# Reshaping a nanobody interface against a CENP-V/GFA domain protein

The target was a CENP-V/GFA domain-containing protein from Pseudomonadota, possibly a single domain of it.

Target sequence: MTRTGGCRCGAVRYTLSAEPVATRLCWCRDCQYWALGNAAVNIMVPRAAVTVQGEPRRWESLADSGNHMCRSFCGQCGTQVFSEALENTRHMVIRVGTLDDATGIAPTVVIWTDSAPSWAYIDPALKAFPRQPG

Starting nanobody: EVQLVESGGGLVQPGGSLTLSCAASGFFEGVFEMAWYRQAPGKKRELVAGIDIPGDIDYMDSVKGRFTISRDNAKNSVYLQMNSLRAEDTAVYYCAAGGADFLEDLYWGQGTLVTVSS

In silico complex, binder last:
């Protein structure tokens, strides 16, 4: 199945030619910054399945793992689109809110629930982790 | 808590074979993907072979037909059977595994050296 998506203004577009490997809700503080105070919904996908049109801007940081994280966003409208660990050459993350049609995409896991604000609803059907699993 | 332990490296002549093993522990939900990367002196680390939960397997072009990745889900272990080894395969081989946090991030083993020389 091929899916399409992009930023709110259309300057960054992508196609996704494979089904997501995983779908997660994340309440970590970084994700709250990108999701306007809510949890982010992320899908992990094969890098080879993603074709990008346009030039997103990139913000890099060092993760606690020692890997170099790169978050991609539209420089015109600000929409967060991708997240990558540069050392992971197989998979990357797409922000689910940027998909044109997210039919059939649903998280089964929620992580970093310790960082969730008191008003957050955490669906009891989801497998929940207070921090990362492990 | 998350640990990846590689084994099986060594010295081998061209045309020989080795089997690398990697056991993963400390993952709560098990491992979403496992892969072997390698790094030769002075070169960037590169993907050799990977296997994920749907069972999709990929290989770098230069090892197709010579290397076989396999996985034992009960043991959270990944194996790399390396046949028809060449001098160009000399590198430190790293096991990598993906967990549940930051989906795209990887945990790394300490590496096992493979040397192919006559």
């Amino acid at each position: 199945m091929t899916r399409t998506g992009g930023c709110r203004c259309g300057a960054v577009r992508y196609t996704l030619s494979a089904e997501p490997v995983a779908t997660r809700l994340c309440w970590c503080r970084d994700c709250q910054y990108w999701a306007l105070g809510n949890a982010a919904v992320n899908i992990m996908v094969p890098r080879a399945a993603v074709t990008v049109q346009g030039e997103p801007r990139r913000w890099e940081s060092l993760a606690d793992s020692g890997n170099h994280m790169c978050r991609s966003f539209c420089g015109q409208c600000g929409t967060q689109v991708f997240s990558e660990a540069l050392e992971n050459t197989r998979h990357m993350v797409i922000r689910v809110g940027t998909l044109d049609d997210a039919t059939g995409i649903a998280p089964t896991v929620v992580i970093w629930t310790d960082s969730a604000p008191s008003w957050a609803y955490i669906d009891p059907a989801l497998k929940a982790f207070p921090r990362q699993p492990g | 808590e998350v640990q990846l332990v590689e084994s099986g490296g060594g010295l081998v002549q061209p045309g020989g074979s080795l089997t690398l093993s990697c056991a993963a522990s400390g993952f709560f939900e098990g491992v979403f993907e496992m892969a072997w990367y390698r790094q030769a002196p002075g070169k960037k680390r590169e993907l050799v072979a990977g296997i994920d939960i749907p069972g999709d397997i990929d290989y770098m072009d230069s090892v197709k037909g010579r290397f076989t990745i396999s996985r034992d889900n009960a043991k959270n272990s990944v194996y790399l059977q390396m046949n028809s080894l060449r001098a160009e395969d000399t590198a430190v081989y790293y096991c990598a595994a993906g967990g549940a946090d930051f989906l795209e991030d990887l945990y790394w083993g300490q590496g096992t050296l493979v040397t192919v020389s006559s």

The site spanned strands and loops, mixing nonpolar target residues such as Met44, Phe129 and Pro133 with polar Asn67 and Asn88 and basic Arg24, Arg90 and Lys127. Numbering runs sequentially along each chain and follows no antibody scheme.

All structures were modeled, and every binding outcome is a prediction from them, not a measurement. Each step made replacements in the parent sequence, the best nanobody up to that point. Residues belong to the nanobody unless identified as the target's.

## 1. Ala100→Met + Leu106→Ser

In CDR3, Ala100 lay against target Pro133 and Leu106 against target Asn88, while their backbones hydrogen-bonded to target Arg24 and Asn67, respectively. Predicted affinity fell sharply, and the parent sequence was kept. The variant could not be placed reliably on the target. Crowding by methionine or lost leucine packing might have been responsible.

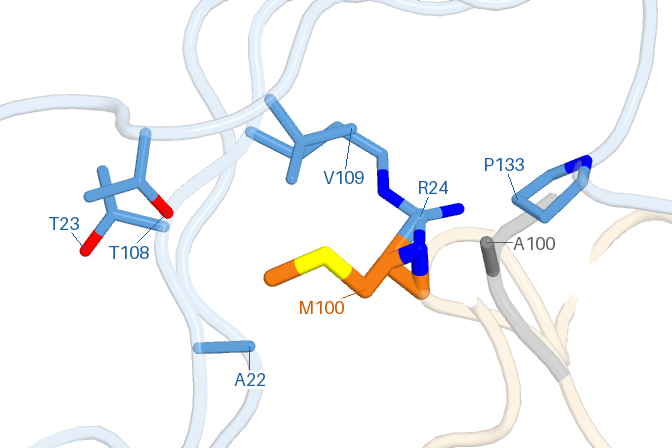
Ala100→Met near target Arg24, Val109 and Pro133, with the old side chain gray, the new one orange and target residues blue. These views use one predicted model apiece and draw its polar contacts as dashes; the text goes by what most predictions agree on, which may be fewer bonds.

## 2. Gly99→Leu

Gly99, in CDR3, had no consistent contact with the target. The replacement was predicted to impair binding and was dropped. Leucine only grazed target Met44 and Pro133, while Phe28 lost its packing on that proline and Ala100 its backbone bond to target Arg24. In this sequence, the added bulk apparently disturbed more than it contributed.

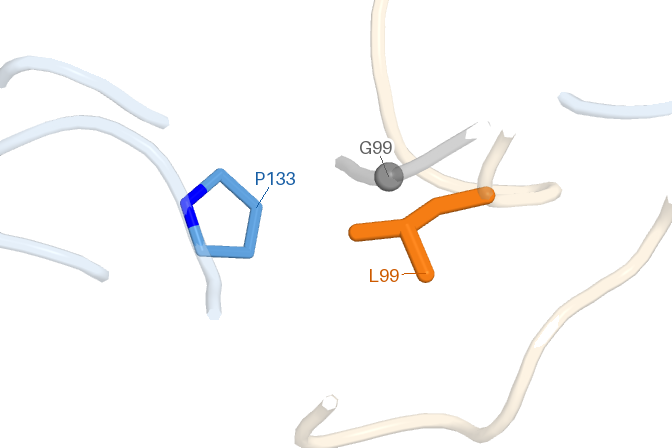
Gly99→Leu beside target Pro133.

## 3. Gly50→Leu + Phe102→Tyr

Gly50 in CDR2 brushed target Arg90, and Phe102 in CDR3 lightly touched target Cys28 and Ile111. Predicted binding was greatly reduced, so neither replacement was retained. No dependable model of the complex emerged to show whether the leucine's bulk or the tyrosine's hydroxyl was at fault.

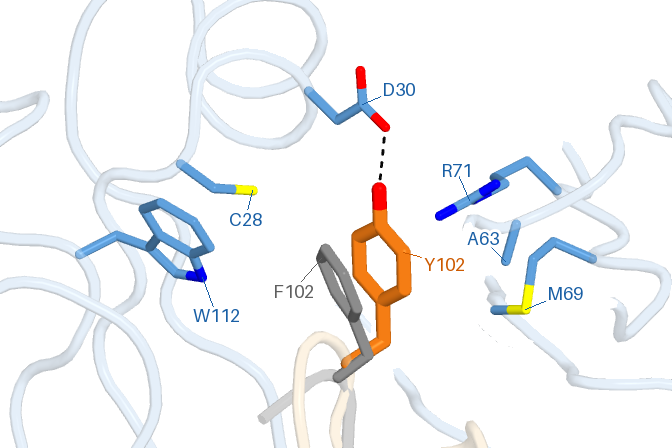
Phe102→Tyr with target Cys28, Asp30, Met69 and Trp112.

## 4. Glu29→Asp

Glu29 of CDR1 rested against target Lys127 and formed a salt bridge with it. Predicted binding was essentially unchanged, and the parent sequence stood. Aspartate preserved both interactions and also touched target Phe129, suggesting that either length of acidic side chain could serve here.

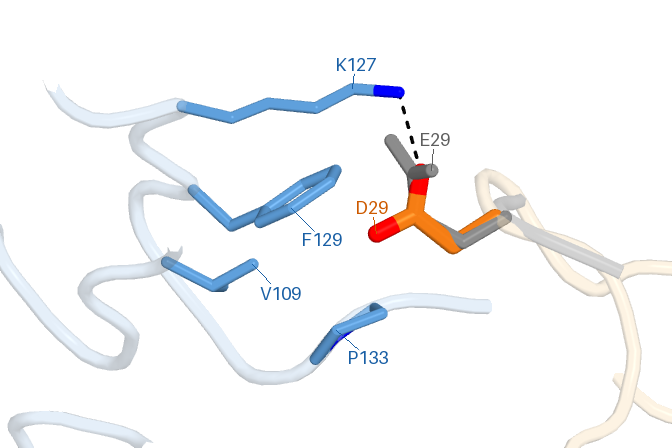
Glu29→Asp near target Lys127 and Phe129.

## 5. Phe32→Tyr + Glu33→Asp

In CDR1, Phe32 contacted target Met44. Glu33 formed a salt bridge with target Arg90 and hydrogen bonds with target Asn88 and His91. Predicted affinity rose, and this variant became the parent sequence.

Tyr32 settled against target Val21 and His91. Asp33 gave up the bond to target Asn88, but kept the other two partners and now packed against the arginine. Asp101 also gained a backbone bond to target Gln132, although Leu103 and Glu104 lost some packing. The pair may have fitted better around target His91, but neither replacement was tested alone.

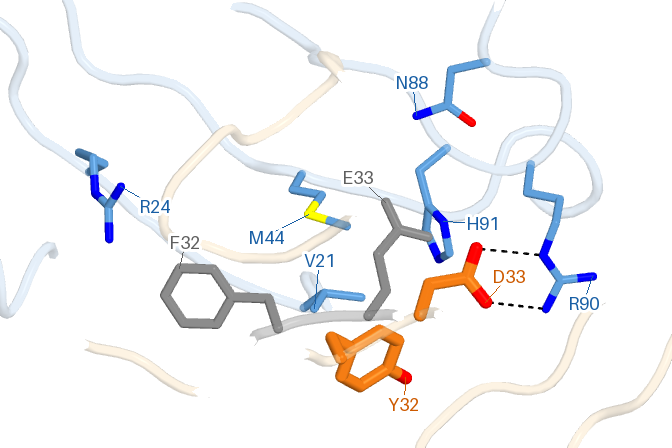
Phe32→Tyr + Glu33→Asp among target Val21, Met44, Asn88, Arg90 and His91.

## 6. Leu106→Gln

Leu106 leaned on target Asn88, with its backbone bonded to target Asn67. Glutamine was predicted to impair binding, so leucine stayed. The new residue kept both contacts and added a hydrogen bond to the backbone of target Asn88, while Asp101 lost its bond to target Gln132. An amide must shed water to bond at an interface, and the gain may not have covered that cost.

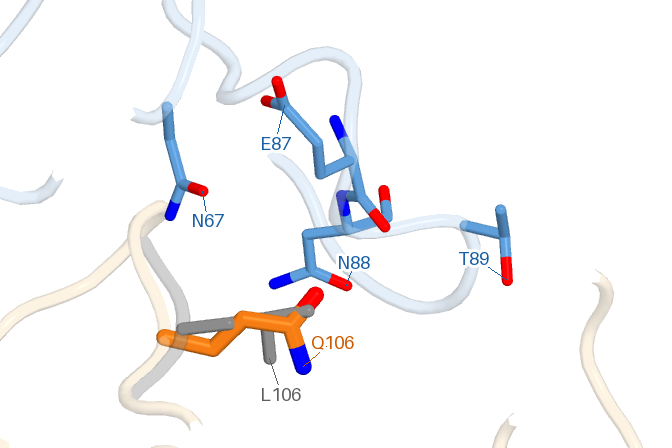
Leu106→Gln alongside target Asn67, Glu87, Asn88 and Thr89.

## 7. Gly99→Tyr

Gly99 now made only glancing contact with target Met44. Predicted affinity fell steeply, and the variant was discarded. Tyrosine reached target Pro133, and neighboring CDR3 residues gained contacts. However, Glu29 lost a salt bridge with target Arg24, Tyr32 left target His91, and Asp101 lost its bond to target Gln132. The large ring probably forced an unfavorable rearrangement of both loops.

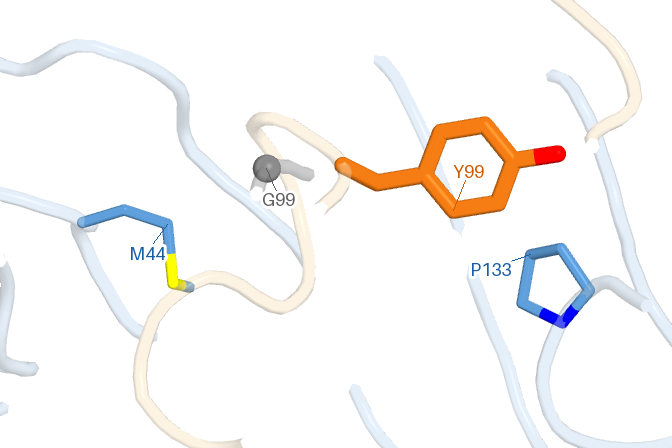
Gly99→Tyr with target Met44 and Pro133.

## 8. Asp101→Tyr

Asp101 in CDR3 touched target Pro133 and bonded through its backbone to target Gln132. This replacement was predicted to improve binding and entered the parent sequence.

Tyrosine spread across target Val109, Lys127, Phe129 and Pro133, and its backbone bonded to target Arg24. Meanwhile, Glu29 switched its salt bridge from target Arg24 to target Lys127. A ring likely suited this largely nonpolar patch better than a short carboxylate, since even lysine offers a hydrocarbon stem to lie against.

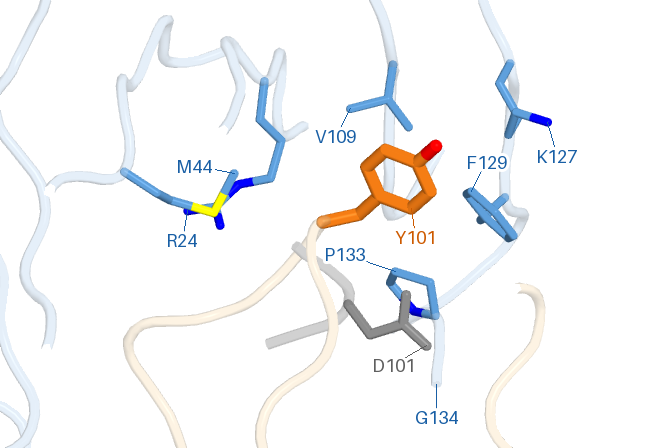
Asp101→Tyr among target Arg24, Val109, Lys127, Phe129 and Pro133.

## 9. Pro54→Asp

Pro54 of CDR2 had no lasting contact with the target. Predicted affinity held about level, and proline was retained. Aspartate found no partner either, so the position probably lay too far from the interface to matter much.

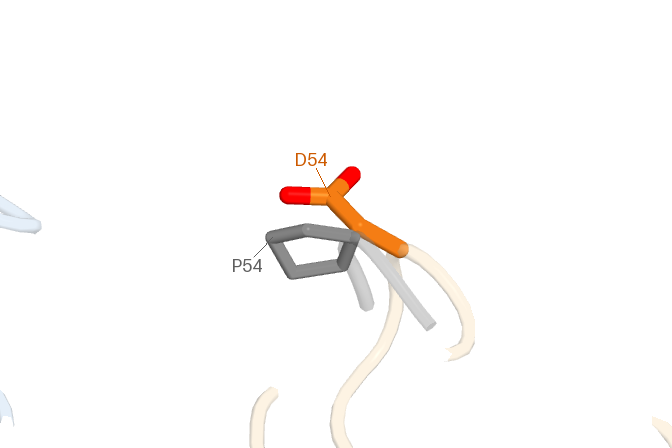
Pro54→Asp, with no target residue close enough to be drawn.

## 10. Phe28→Thr

Phe28 in CDR1 lay against target Lys127 and Phe129. Predicted binding was about the same, leaving the parent sequence in place. Threonine only skimmed target Phe129 and Gly134, and Glu29 lost its salt bridge, while framework Val2 gained contact with target Gly134. The phenylalanine ring seemed dispensable, perhaps because Tyr101 covered the same patch.

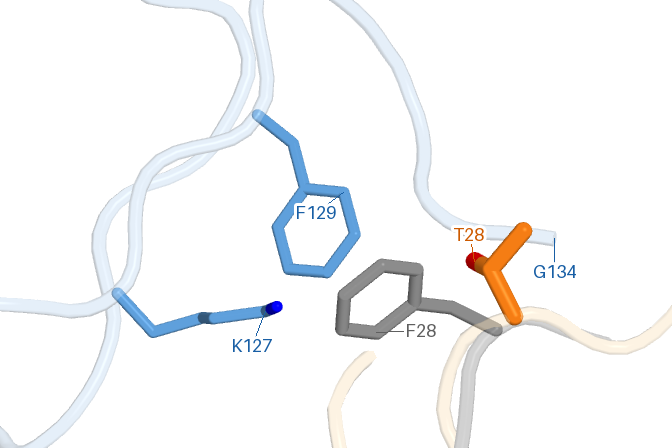
Phe28→Thr near target Lys127, Phe129 and Gly134.

## 11. Gly99→Tyr

With Tyr101 present, Gly99 just reached target Gly134. Predicted binding was reduced, and the replacement was not kept. Tyr99 again met target Pro133, but Asp33 lost its hydrogen bond to target His91, and Phe27 and Phe102 parted from target Gly134 and Arg24, respectively. In both backgrounds, the rigid ring appeared to unsettle contacts elsewhere.

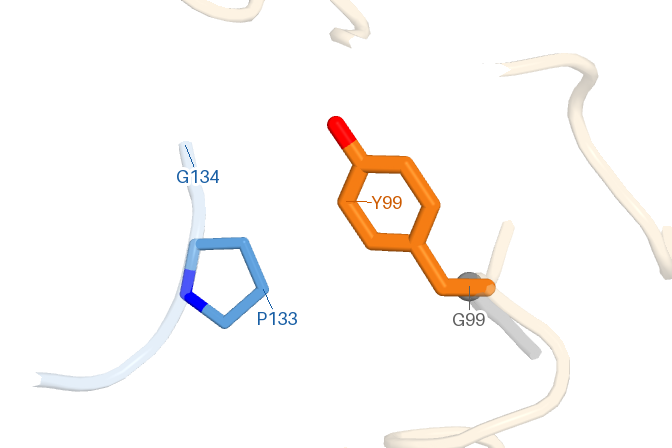
Gly99→Tyr next to target Pro133 and Gly134.

## 12. Asp105→Met

Asp105 in CDR3 hydrogen-bonded to target Ser65 and Asn67 and touched target Met69. Methionine was predicted to impair binding severely and was rejected. It lay against target Glu87 and Asn88 instead, with only a backbone bond to target Asn67, and contacts shifted as far away as CDR1. The carboxylate had probably anchored the loop through hydrogen bonds that methionine could not reproduce.

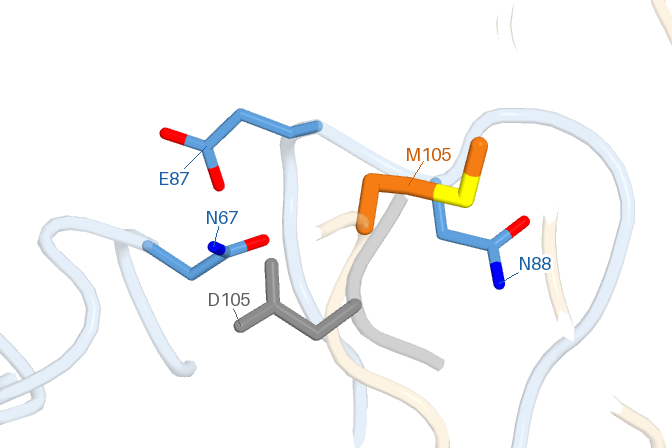
Asp105→Met with target Asn67, Glu87 and Asn88, the old nanobody overlaid on the new pose.

## 13. Glu29→Lys + Tyr101→Asp

Glu29 paired with target Lys127, while Tyr101 covered target Val109, Lys127, Phe129 and Pro133. Predicted affinity fell a long way, and the parent sequence remained. Lys29 scarcely touched the target lysine, and Asp101 kept only the proline contact and the backbone bond to target Arg24. Undoing step 8 likely explained part of the loss. Repulsion between the lysines may have added to it, but was not tested separately.

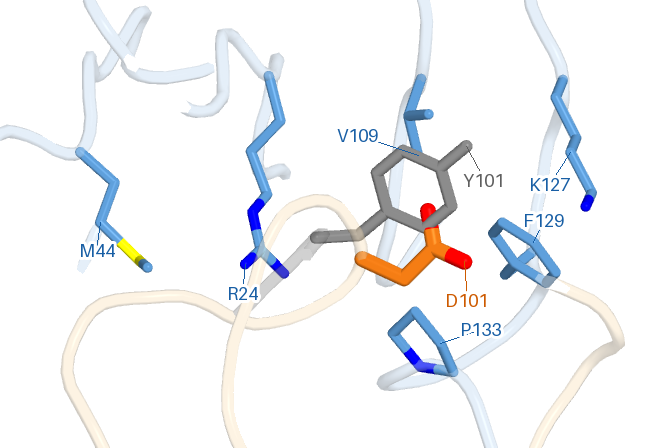
Tyr101→Asp with target Arg24, Val109, Lys127, Phe129 and Pro133.

## 14. Phe28→Ser

The ring of Phe28 still contacted target Lys127 and Phe129. Predicted affinity hardly moved, and serine was not adopted. It hydrogen-bonded to the backbone of target Gly134, which Val2 now touched too. As with threonine, small new contacts may have offset the loss of a ring that contributed little.

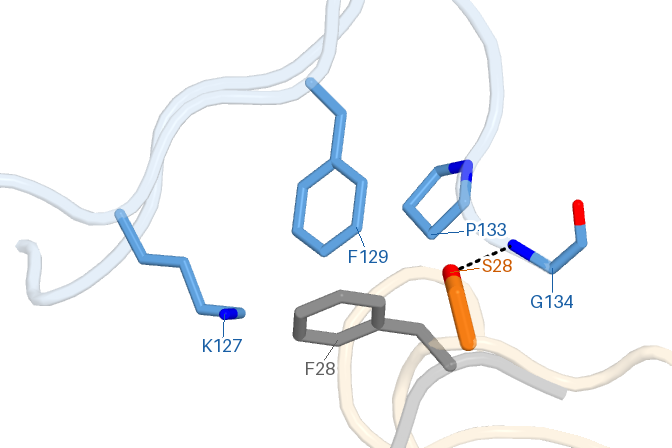
Phe28→Ser near target Lys127, Phe129, Pro133 and Gly134.

## 15. Ile51→Glu

Ile51 in CDR2 made marginal contact with target Arg90. Predicted binding was effectively unchanged, so isoleucine stayed. Glutamate was equally peripheral and formed no salt bridge, presumably because it was not positioned to meet the arginine's charged end.

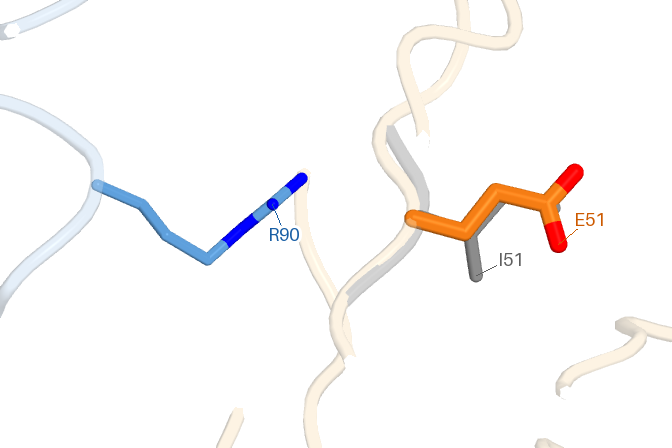
Ile51→Glu beside target Arg90.

## 16. Asp52→Ser + Leu106→His

Asp52 in CDR2 sat at the fringe of target Arg90 and His91, while Leu106 contacted target Asn67 and Asn88. Together the replacements were predicted to impair binding greatly, and both were dropped. The modeled complex was too uncertain to reveal why. Every variant lacking Leu106 had fared poorly, but the loss of charge at position 52 could also have contributed.

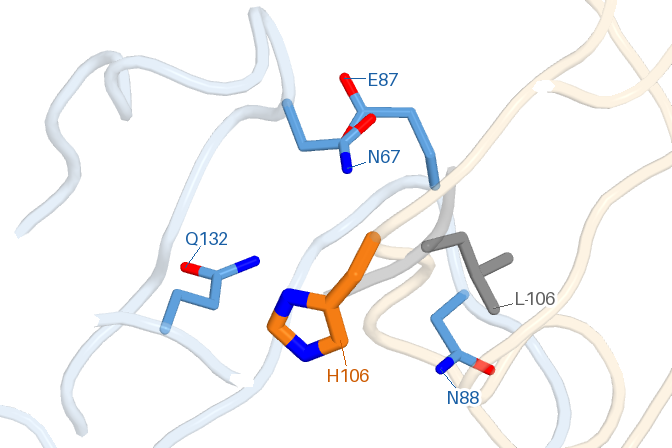
Leu106→His with target Asn67, Glu87, Asn88 and Gln132, the variant overlaid on the earlier design's pose.

## 17. Gly99→Leu

Gly99 had only a faint contact with target Gly134, in a parent sequence now carrying Tyr32, Asp33 and Tyr101. Predicted binding was improved, and leucine was carried forward.

Leu99 rested on target Pro133. Tyr101 gained target Ala22, and Phe102 left target Arg24 for target Phe129 and Arg131, while Phe27 and Phe28 lost some packing. The same replacement had lowered predicted affinity in step 2, so the intervening changes had probably let CDR3 accommodate it. Tyrosine also reached the proline, which suggests that leucine's smaller, more adaptable shape mattered beyond that contact alone.

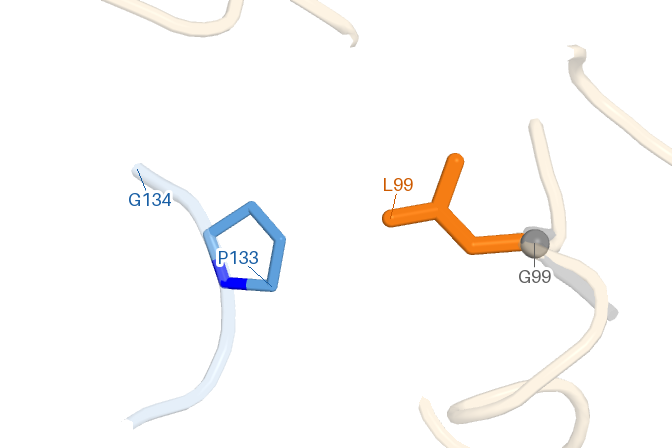
Gly99→Leu next to target Pro133 and Gly134.

## 18. Asp58→Trp

Asp58 in CDR2 formed a salt bridge with target Arg90. Predicted affinity fell drastically, and aspartate was kept. No trustworthy binding arrangement was found. Tryptophan probably both removed the charge pairing and crowded the space around the arginine.

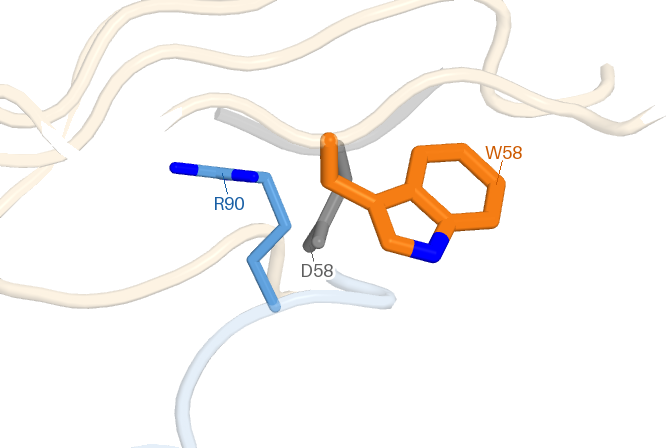
Asp58→Trp beside target Arg90, the variant overlaid on the earlier design's pose.

## The best design

The best design came from step 17 and carried Phe32→Tyr + Glu33→Asp + Gly99→Leu + Asp101→Tyr. Its predicted binding was greatly improved over the start, and its interface was modeled with confidence.

Final sequence: EVQLVESGGGLVQPGGSLTLSCAASGFFEGVYDMAWYRQAPGKKRELVAGIDIPGDIDYMDSVKGRFTISRDNAKNSVYLQMNSLRAEDTAVYYCAAGLAYFLEDLYWGQGTLVTVSS

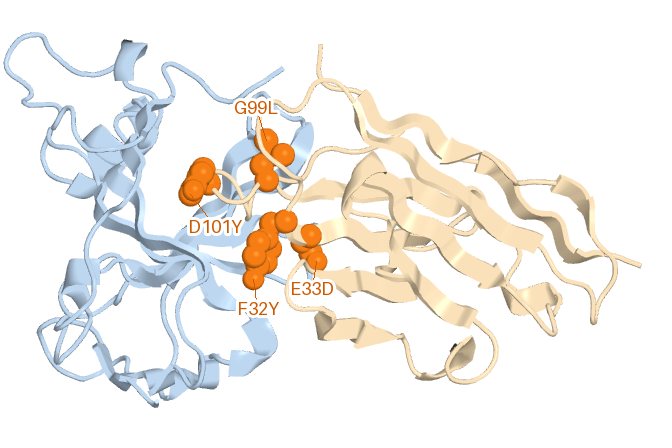
The whole final complex, with the target pale blue, the nanobody pale orange and side chains that differ from the start as orange spheres.

## What this target wants from a binder

The predictions favored aromatic and nonpolar CDR3 side chains around target Val109, Phe129 and Pro133: tyrosine at 101, beside the retained Phe102. Leucine at 99 helped only once Tyr32, Asp33 and Tyr101 were present.

At the polar parts of the site, they favored short acids. Asp33 and Asp58 paired with target Arg90, with Tyr32 nearby on target Val21, and Asp105 hydrogen-bonded to target Ser65 and Asn67. Leucine was preferred at 106, against target Asn88. Leu103, Glu104, Tyr107 and framework Tyr37 and Trp108 also lined the interface, but were never varied.

Positions 28, 51 and 54 tolerated the replacements tried, and position 29 accepted either acid. The predictions argued against tyrosine at 99, glutamine at 106, and trading the acids at 58 or 105 for large nonpolar residues.